Engineer: The target is a winged helix-turn-helix transcriptional regulator from an unclassified Psychrobacter, possibly just one domain of it. The site is a mostly helical surface, and the design is an 88-residue minibinder.

Target: MSKIVTKHIIKDAIETQSSQPNQVDNQIDNQMNSQIGNDEGSHDGNDKPYLLADECPITQFMLLVGGKWKPIIICLLVKHSVMRFSQLHHAIAGISEKVLATQLKELETAQLISRTTYPQIPPKVEYSLTEKGHSILPIFQQIVVWSEQNLDQFNP

Starting binder: SSPYAEMAYNIIELLARGKVKKAIELLEASIKLVKDEKVRELLKEVLKEVKEKGNADPKLQGRLQYYATKIEEPNEELAETVERIVNQ

Here is the predicted structure of the unmutated complex.
Amino acid sequence: MSKIVTKHIIKDAIETQSSQPNQVDNQIDNQMNSQIGNDEGSHDGNDKPYLLADECPITQFMLLVGGKWKPIIICLLVKHSVMRFSQLHHAIAGISEKVLATQLKELETAQLISRTTYPQIPPKVEYSLTEKGHSILPIFQQIVVWSEQNLDQFNP
Amino acid sequence: SSPYAEMAYNIIELLARGKVKKAIELLEASIKLVKDEKVRELLKEVLKEVKEKGNADPKLQGRLQYYATKIEEPNEELAETVERIVNQ
Repeated sequence: MSKIVTKHIIKDAIETQSSQPNQVDNQIDNQMNSQIGNDEGSHDGNDKPYLLADECPITQFMLLVGGKWKPIIICLLVKHSVMRFSQLHHAIAGISEKVLATQLKELETAQLISRTTYPQIPPKVEYSLTEKGHSILPIFQQIVVWSEQNLDQFNP
Repeated sequence: SSPYAEMAYNIIELLARGKVKKAIELLEASIKLVKDEKVRELLKEVLKEVKEKGNADPKLQGRLQYYATKIEEPNEELAETVERIVNQ
């Protein structure tokens, strides 16, 4: 069920975008000769000085927009431009209201989305991508292309 | 979504898929058809980078999409041109 929903979101959003990003731990662990990241299996002795996770731009990007839910939220806001909380909750199969609220707060704190409150009656609250949030789309589209070429579930 | 939002999205997708010639064609046609000066200037900046490097900075692409999604005015010629170029 979640794979089917994700695939429909990807197809609809391929005029825009969708997918959960994969972790890049293999590239980080094997290609980062200057630092031993979050991997307990060290490559010491043959490598450059350590690279801490805080110093790895890929790790920091994944902490910012990675996980199960944030990519889906971003893609929905690309596709629909503006959405209310209930619309986001309805559009994302399996997410609880509490988890969605947390994800949206983290995205807002990261300045990737804006939360707009309209003082009409009843009050209206809307979410949309910031300019910074929109700048993620080209990156996500390349991840979609990679996933279509390399993951069996998207390339049967 | 609006013709401007669809235009910007398709440019970004074409670049992400490495379809540089088609992206240039869409950029050049869009520059002629958009009525908003800010979006036109951003399209020109994207076109310059794509011609020089085969791609454009994600920040510049994000700016294009951000401003394009704020334009709700109809633009039937733009919408028809986007569909034609993307589907050829």

How do they meet?

Analyst: All structures and binding changes here are computed predictions, not laboratory measurements. Binder helix 1 lies against target Leu137, Pro138, Gln141 and Val145, while helix 4 covers target Thr130, Glu131, His134 and Pro138.

Engineer: What does E13Q do to binding strength?

Analyst: Predicted strength increases. In helix 1, binder Glu13 rests against target Gln141, whereas Gln13 only grazes it, so the gain may come from removing a negative charge. This candidate becomes the parent sequence, which only an improvement replaces.

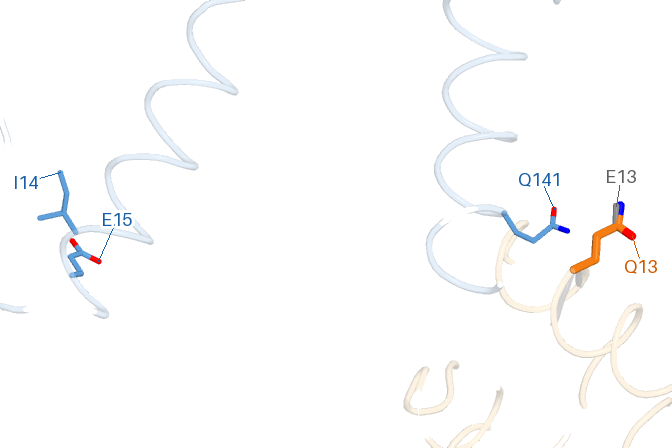
E13Q near target Gln141, with the old side chain gray, the new one orange and target residues blue. These views use one predicted model apiece and draw its polar contacts as dashes; some don't hold up in repeat predictions, and the text doesn't count them.

Engineer: True or false: with Q65N, binding falls below the parent's.

Analyst: False; it is predicted to bind about as well. In helix 4, binder Gln65 leans on target His134, while the shorter asparagine hydrogen-bonds to it, and binder Tyr9 gains contact with target Gln141. The trade looks even, so Gln65 stays.

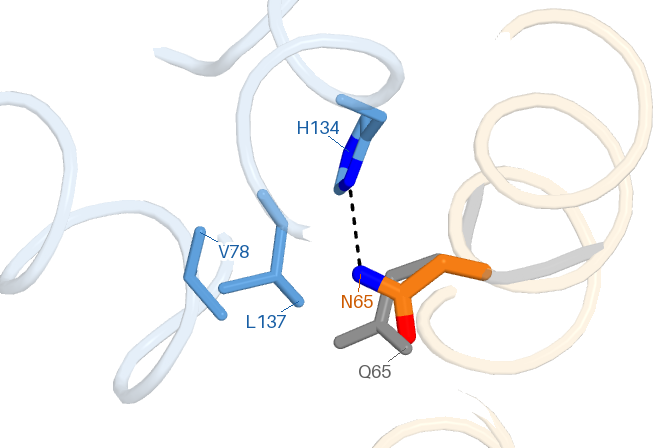
Q65N beside target Val78, His134 and Leu137.

Engineer: Does R17L damage binding?

Analyst: It does; modelled binding suffers. Binder Arg17 in helix 1 touches target Val145 and forms a salt bridge with Glu148. Leucine cannot pair charges, which may explain why this candidate has no reliable placement.

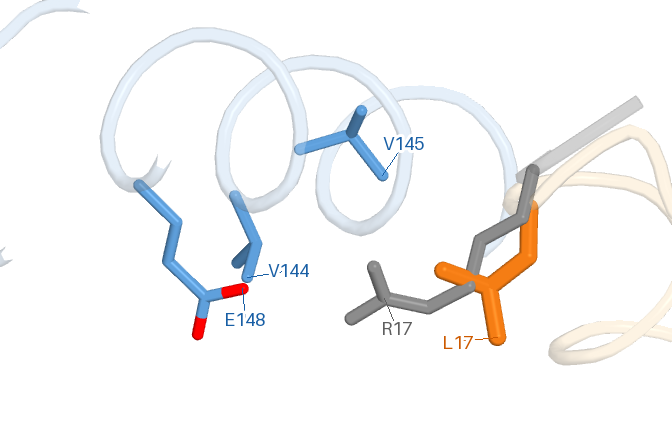
R17L near target Val145 and Glu148.

Engineer: Is Q61E enhancing, neutral or detrimental for affinity?

Analyst: Strongly detrimental, in the prediction. Binder Gln61 in helix 4 sits against target Pro138. Glutamate has nearly the same shape but leaves the docking uncertain, suggesting a cost for burying charge against that nonpolar ring.

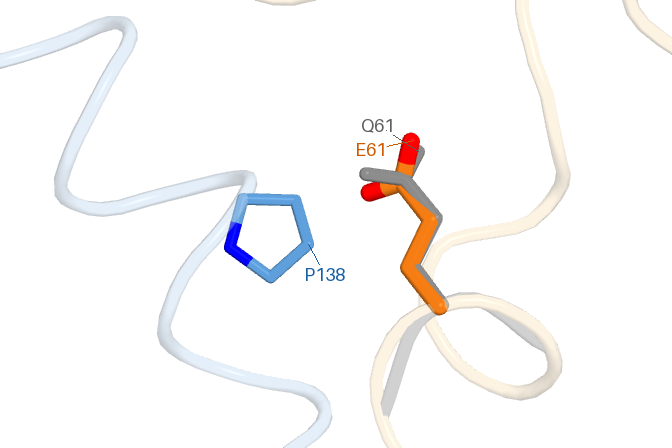
Q61E beside target Pro138.

Engineer: Is binding worse or better with I12M, R17P, N55T and Y67F together?

Analyst: Far worse, as computed, with no dependable pose. In the parent, binder Ile12 covers target Leu137 and Pro138, loop residue Asn55 brushes target Gln142, and Tyr67 hydrogen-bonds to target Glu131. Proline removes the Arg17 salt bridge and may distort helix 1, but no single substitution can be blamed.

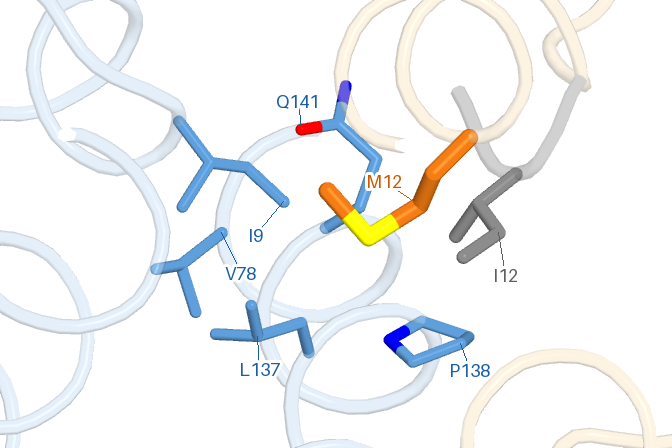
I12M near target Leu137, Pro138 and Gln141.

Engineer: Would I regret ordering G62N?

Analyst: Probably; predicted binding gets much worse. Binder Gly62 in helix 4 lightly touches target Glu131, His134 and Ser135. Asparagine yields no convincing fit, perhaps because this close approach leaves little room for a side chain.

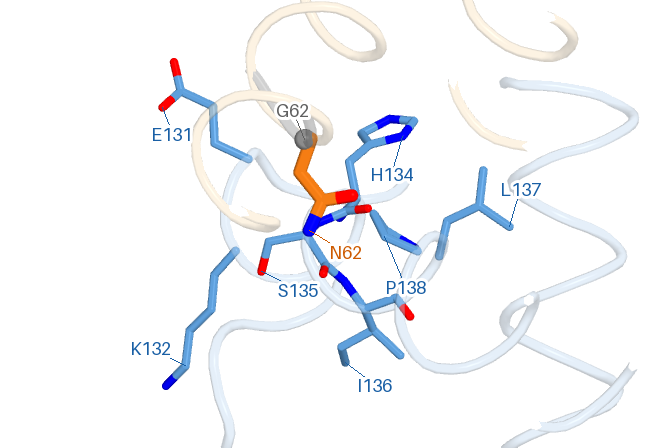
G62N facing target Glu131, His134 and Ser135.

Engineer: What is the impact of Q13A, A16P, Q61F and R63Q?

Analyst: Expected binding strength decreases, and the new contacts are uncertain. Binder Gln13 and Ala16 meet target Gln141 in the parent, Gln61 meets target Pro138, and Arg63 pairs with target Glu131. A proline within helix 1, extra bulk at 61 or the lost charge could each contribute.

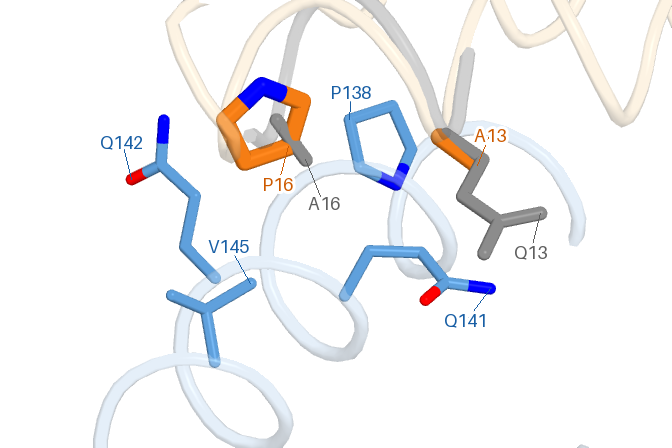
A16P and Q13A near target Gln141 and Gln142.

Engineer: True or false: Y66K binds less well than the parent sequence.

Analyst: True, far less well by prediction. Binder Tyr66 in helix 4 lies across target Thr130, Glu131 and His134. Lysine gives no settled pose, so a flexible, charged chain seems a poor replacement for the ring, even beside a glutamate.

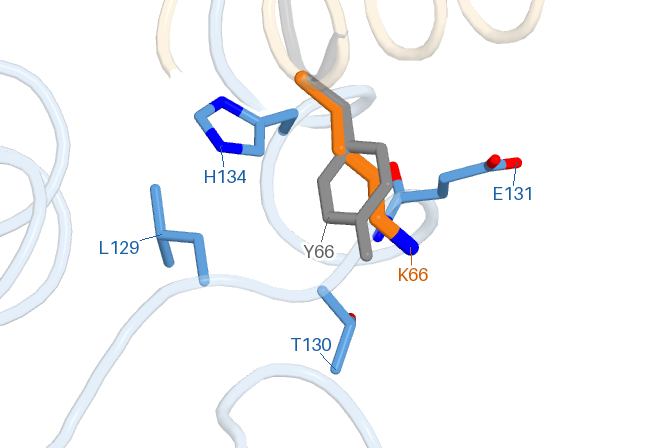
Y66K by target Thr130, Glu131 and His134.

Engineer: Do S30A, P58Y, Q65Y and P74D together harm binding?

Analyst: They do; computed binding weakens, and placement is unreliable. Binder Ser30 in helix 2 and Pro74 in a loop have no consistent target contact, while Pro58 and Gln65 meet target Pro138 and His134 respectively. Two tyrosines might crowd helix 4's contact face, though the effects cannot be separated.

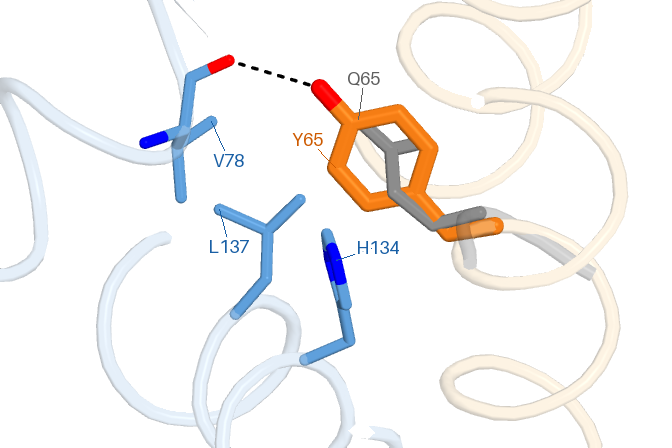
Q65Y near target Val78, His134 and Leu137.

Engineer: How would you classify P58H for affinity?

Analyst: Enhancing, as modelled. Binder Pro58 in helix 4 contacts only target Pro138, while histidine also reaches Ile139. The binder shifts, and its Ala16 gains a backbone hydrogen bond to target Gln142. Broader coverage of the nonpolar patch plausibly helps, and His58 joins the parent sequence.

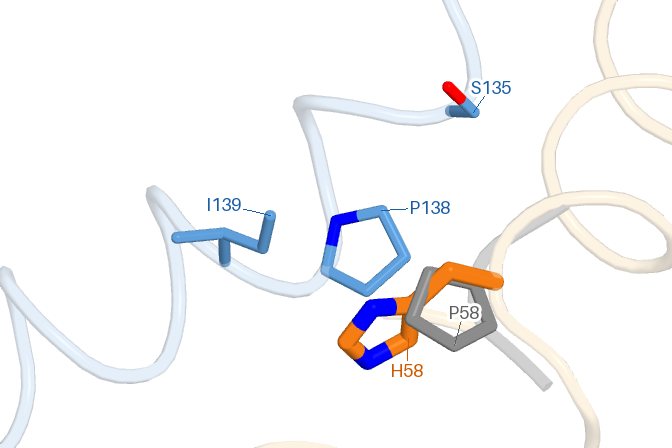
P58H beside target Pro138 and Ile139.

Engineer: Worse or better with Q65M?

Analyst: Better, the prediction says. In the current parent, binder Gln65 both touches and hydrogen-bonds to target His134. Methionine keeps the contact without the bond as the pose adjusts. Its flexible, nonpolar chain may suit the nearby target Val78 and Leu137. Met65 is carried forward.

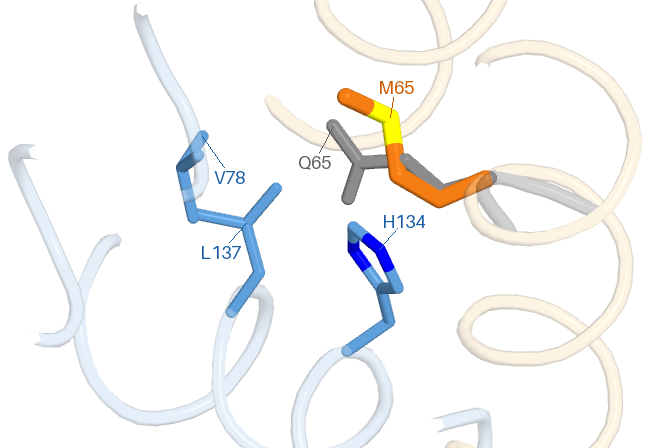
Q65M among target Val78, His134 and Leu137.

Engineer: Would I regret a candidate with Y4H, E25K, L42A and Y66H?

Analyst: No, it improves predicted binding. Binder His66 keeps tyrosine's contacts with target Thr130, Glu131 and His134 and adds a hydrogen bond to His134. Binder positions 4, 25 and 42, in helices 1, 2 and 3, make no lasting target contact before or after. The new bond is a plausible cause, but it is not isolated. All four substitutions enter the parent sequence.

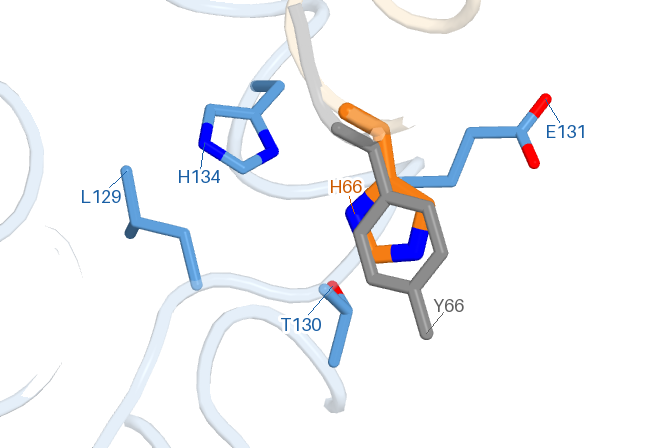
Y66H against target Thr130, Glu131 and His134.

Engineer: How do S1D, A16Q, G62A and H66F affect binding strength?

Analyst: It drops sharply in the prediction, leaving no trustworthy pose. In the parent, the binder's terminal Ser1 skims target Lys79, and Ala16 sits against target Gln141. Enlarging Ala16 and Gly62 could crowd the interface, and phenylalanine cannot make His66's hydrogen bond. Any of these could matter.

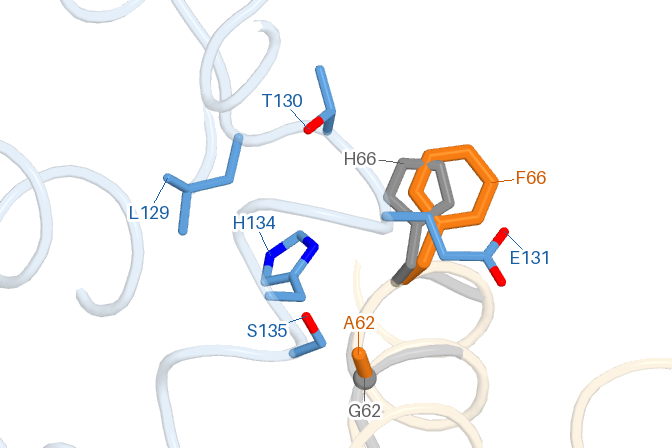
H66F and G62A near target Glu131, His134 and Ser135.

Engineer: True or false: E6K weakens binding relative to the parent.

Analyst: True; expected binding is much weaker, and the docking is unresolved. Binder Glu6 in helix 1 contacts target Ser2. Charge reversal may be unfavorable near the target's amino terminus, but that contact alone doesn't explain so large a loss.

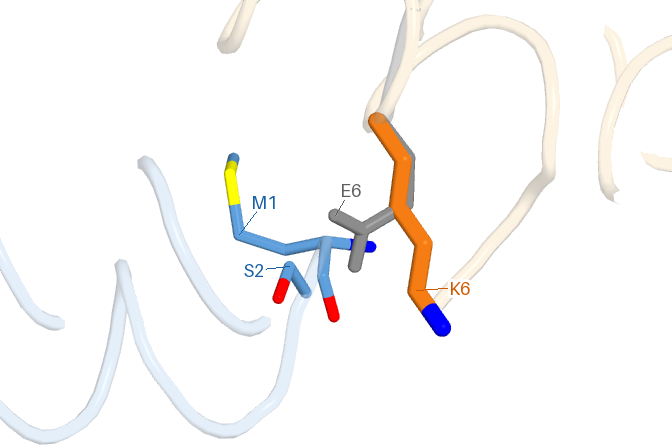
E6K near target Met1 and Ser2.

Engineer: Does combining Q13L, A42L, H58P and H66F damage binding?

Analyst: Yes, modelled binding suffers. Binder Leu13 sits more fully on target Gln141, and Leu42 still lacks steady contact. However, Pro58 gives up target Ile139, Phe66 keeps its neighbors but loses the bond to target His134, and in the shifted pose binder Met65 loses a contact with target Leu137. Those losses may together outweigh the added packing.

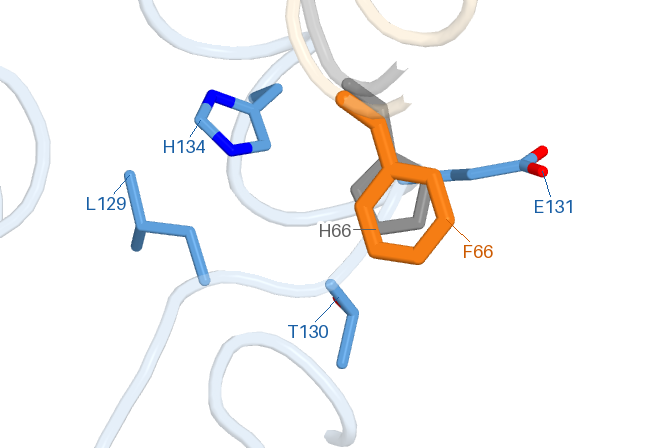
H66F beside target Thr130, Glu131 and His134.

Engineer: Is R63E enhancing, neutral or detrimental?

Analyst: Severely detrimental to computed affinity. Binder Arg63 in helix 4 lies against target Glu131 and forms a salt bridge with it. Glutamate would bring like charges together, a likely reason that no clear pose emerges.

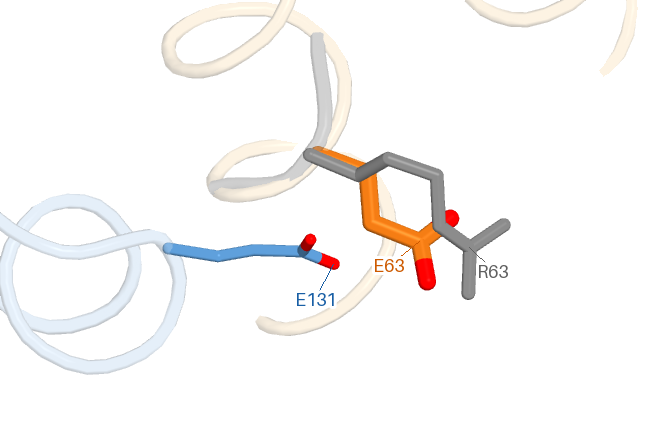
R63E opposite target Glu131.

Engineer: Is binding worse or better with H66R?

Analyst: Far worse, as predicted, with uncertain contacts. Arginine can donate hydrogen bonds, but probably cannot reproduce the fit of binder His66's compact ring against target Thr130, Glu131 and His134. This echoes lysine at the same position.

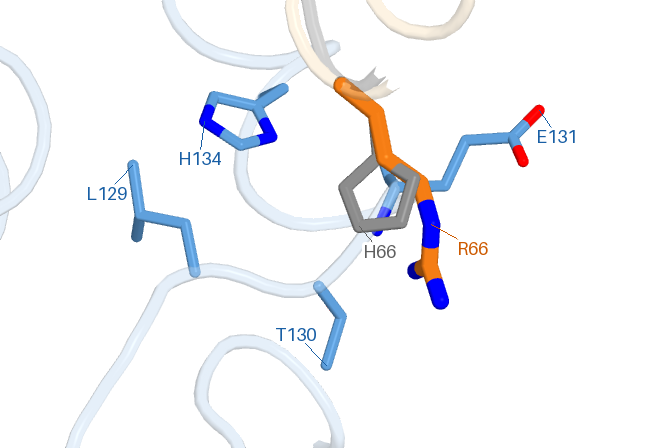
H66R near target Thr130, Glu131 and His134.

Engineer: Which candidate is best overall?

Analyst: The one carrying Y4H, E13Q, E25K, L42A, P58H, Q65M and Y66H. It is predicted to bind far better than the start, with a confidently modelled interface.

Final binder: SSPHAEMAYNIIQLLARGKVKKAIKLLEASIKLVKDEKVREALKEVLKEVKEKGNADHKLQGRLMHYATKIEEPNEELAETVERIVNQ

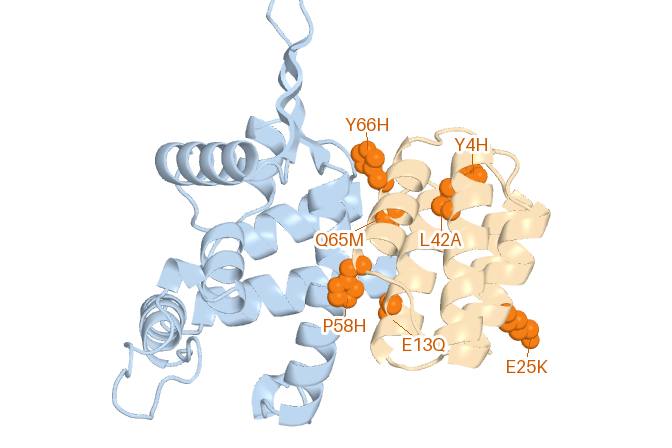
The final complex, with the target pale blue, the binder pale orange and side chains that differ from the start as orange spheres.

Engineer: What does this target want from a binder?

Analyst: The predictions favor nonpolar contact around target Leu137, Pro138 and Ile139, flanked by salt bridges from binder Arg17 to target Glu148 and binder Arg63 to target Glu131. On helix 1, Tyr9, Ile12 and the small Ala16 supply packing, though none is varied alone. Glutamine is preferred to glutamate at 13, and glutamate to lysine at 6.

On helix 4, they favor histidine at 58 for reach, neutral glutamine at 61, glycine at 62, nonpolar methionine at 65 and a ring at 66, possibly best when it hydrogen-bonds to target His134. They disfavor losing either arginine, an acid at 61, bulk at 62 and long positive side chains at 66. Prolines at 16 and 17 also look risky, though that evidence comes only from combined substitutions.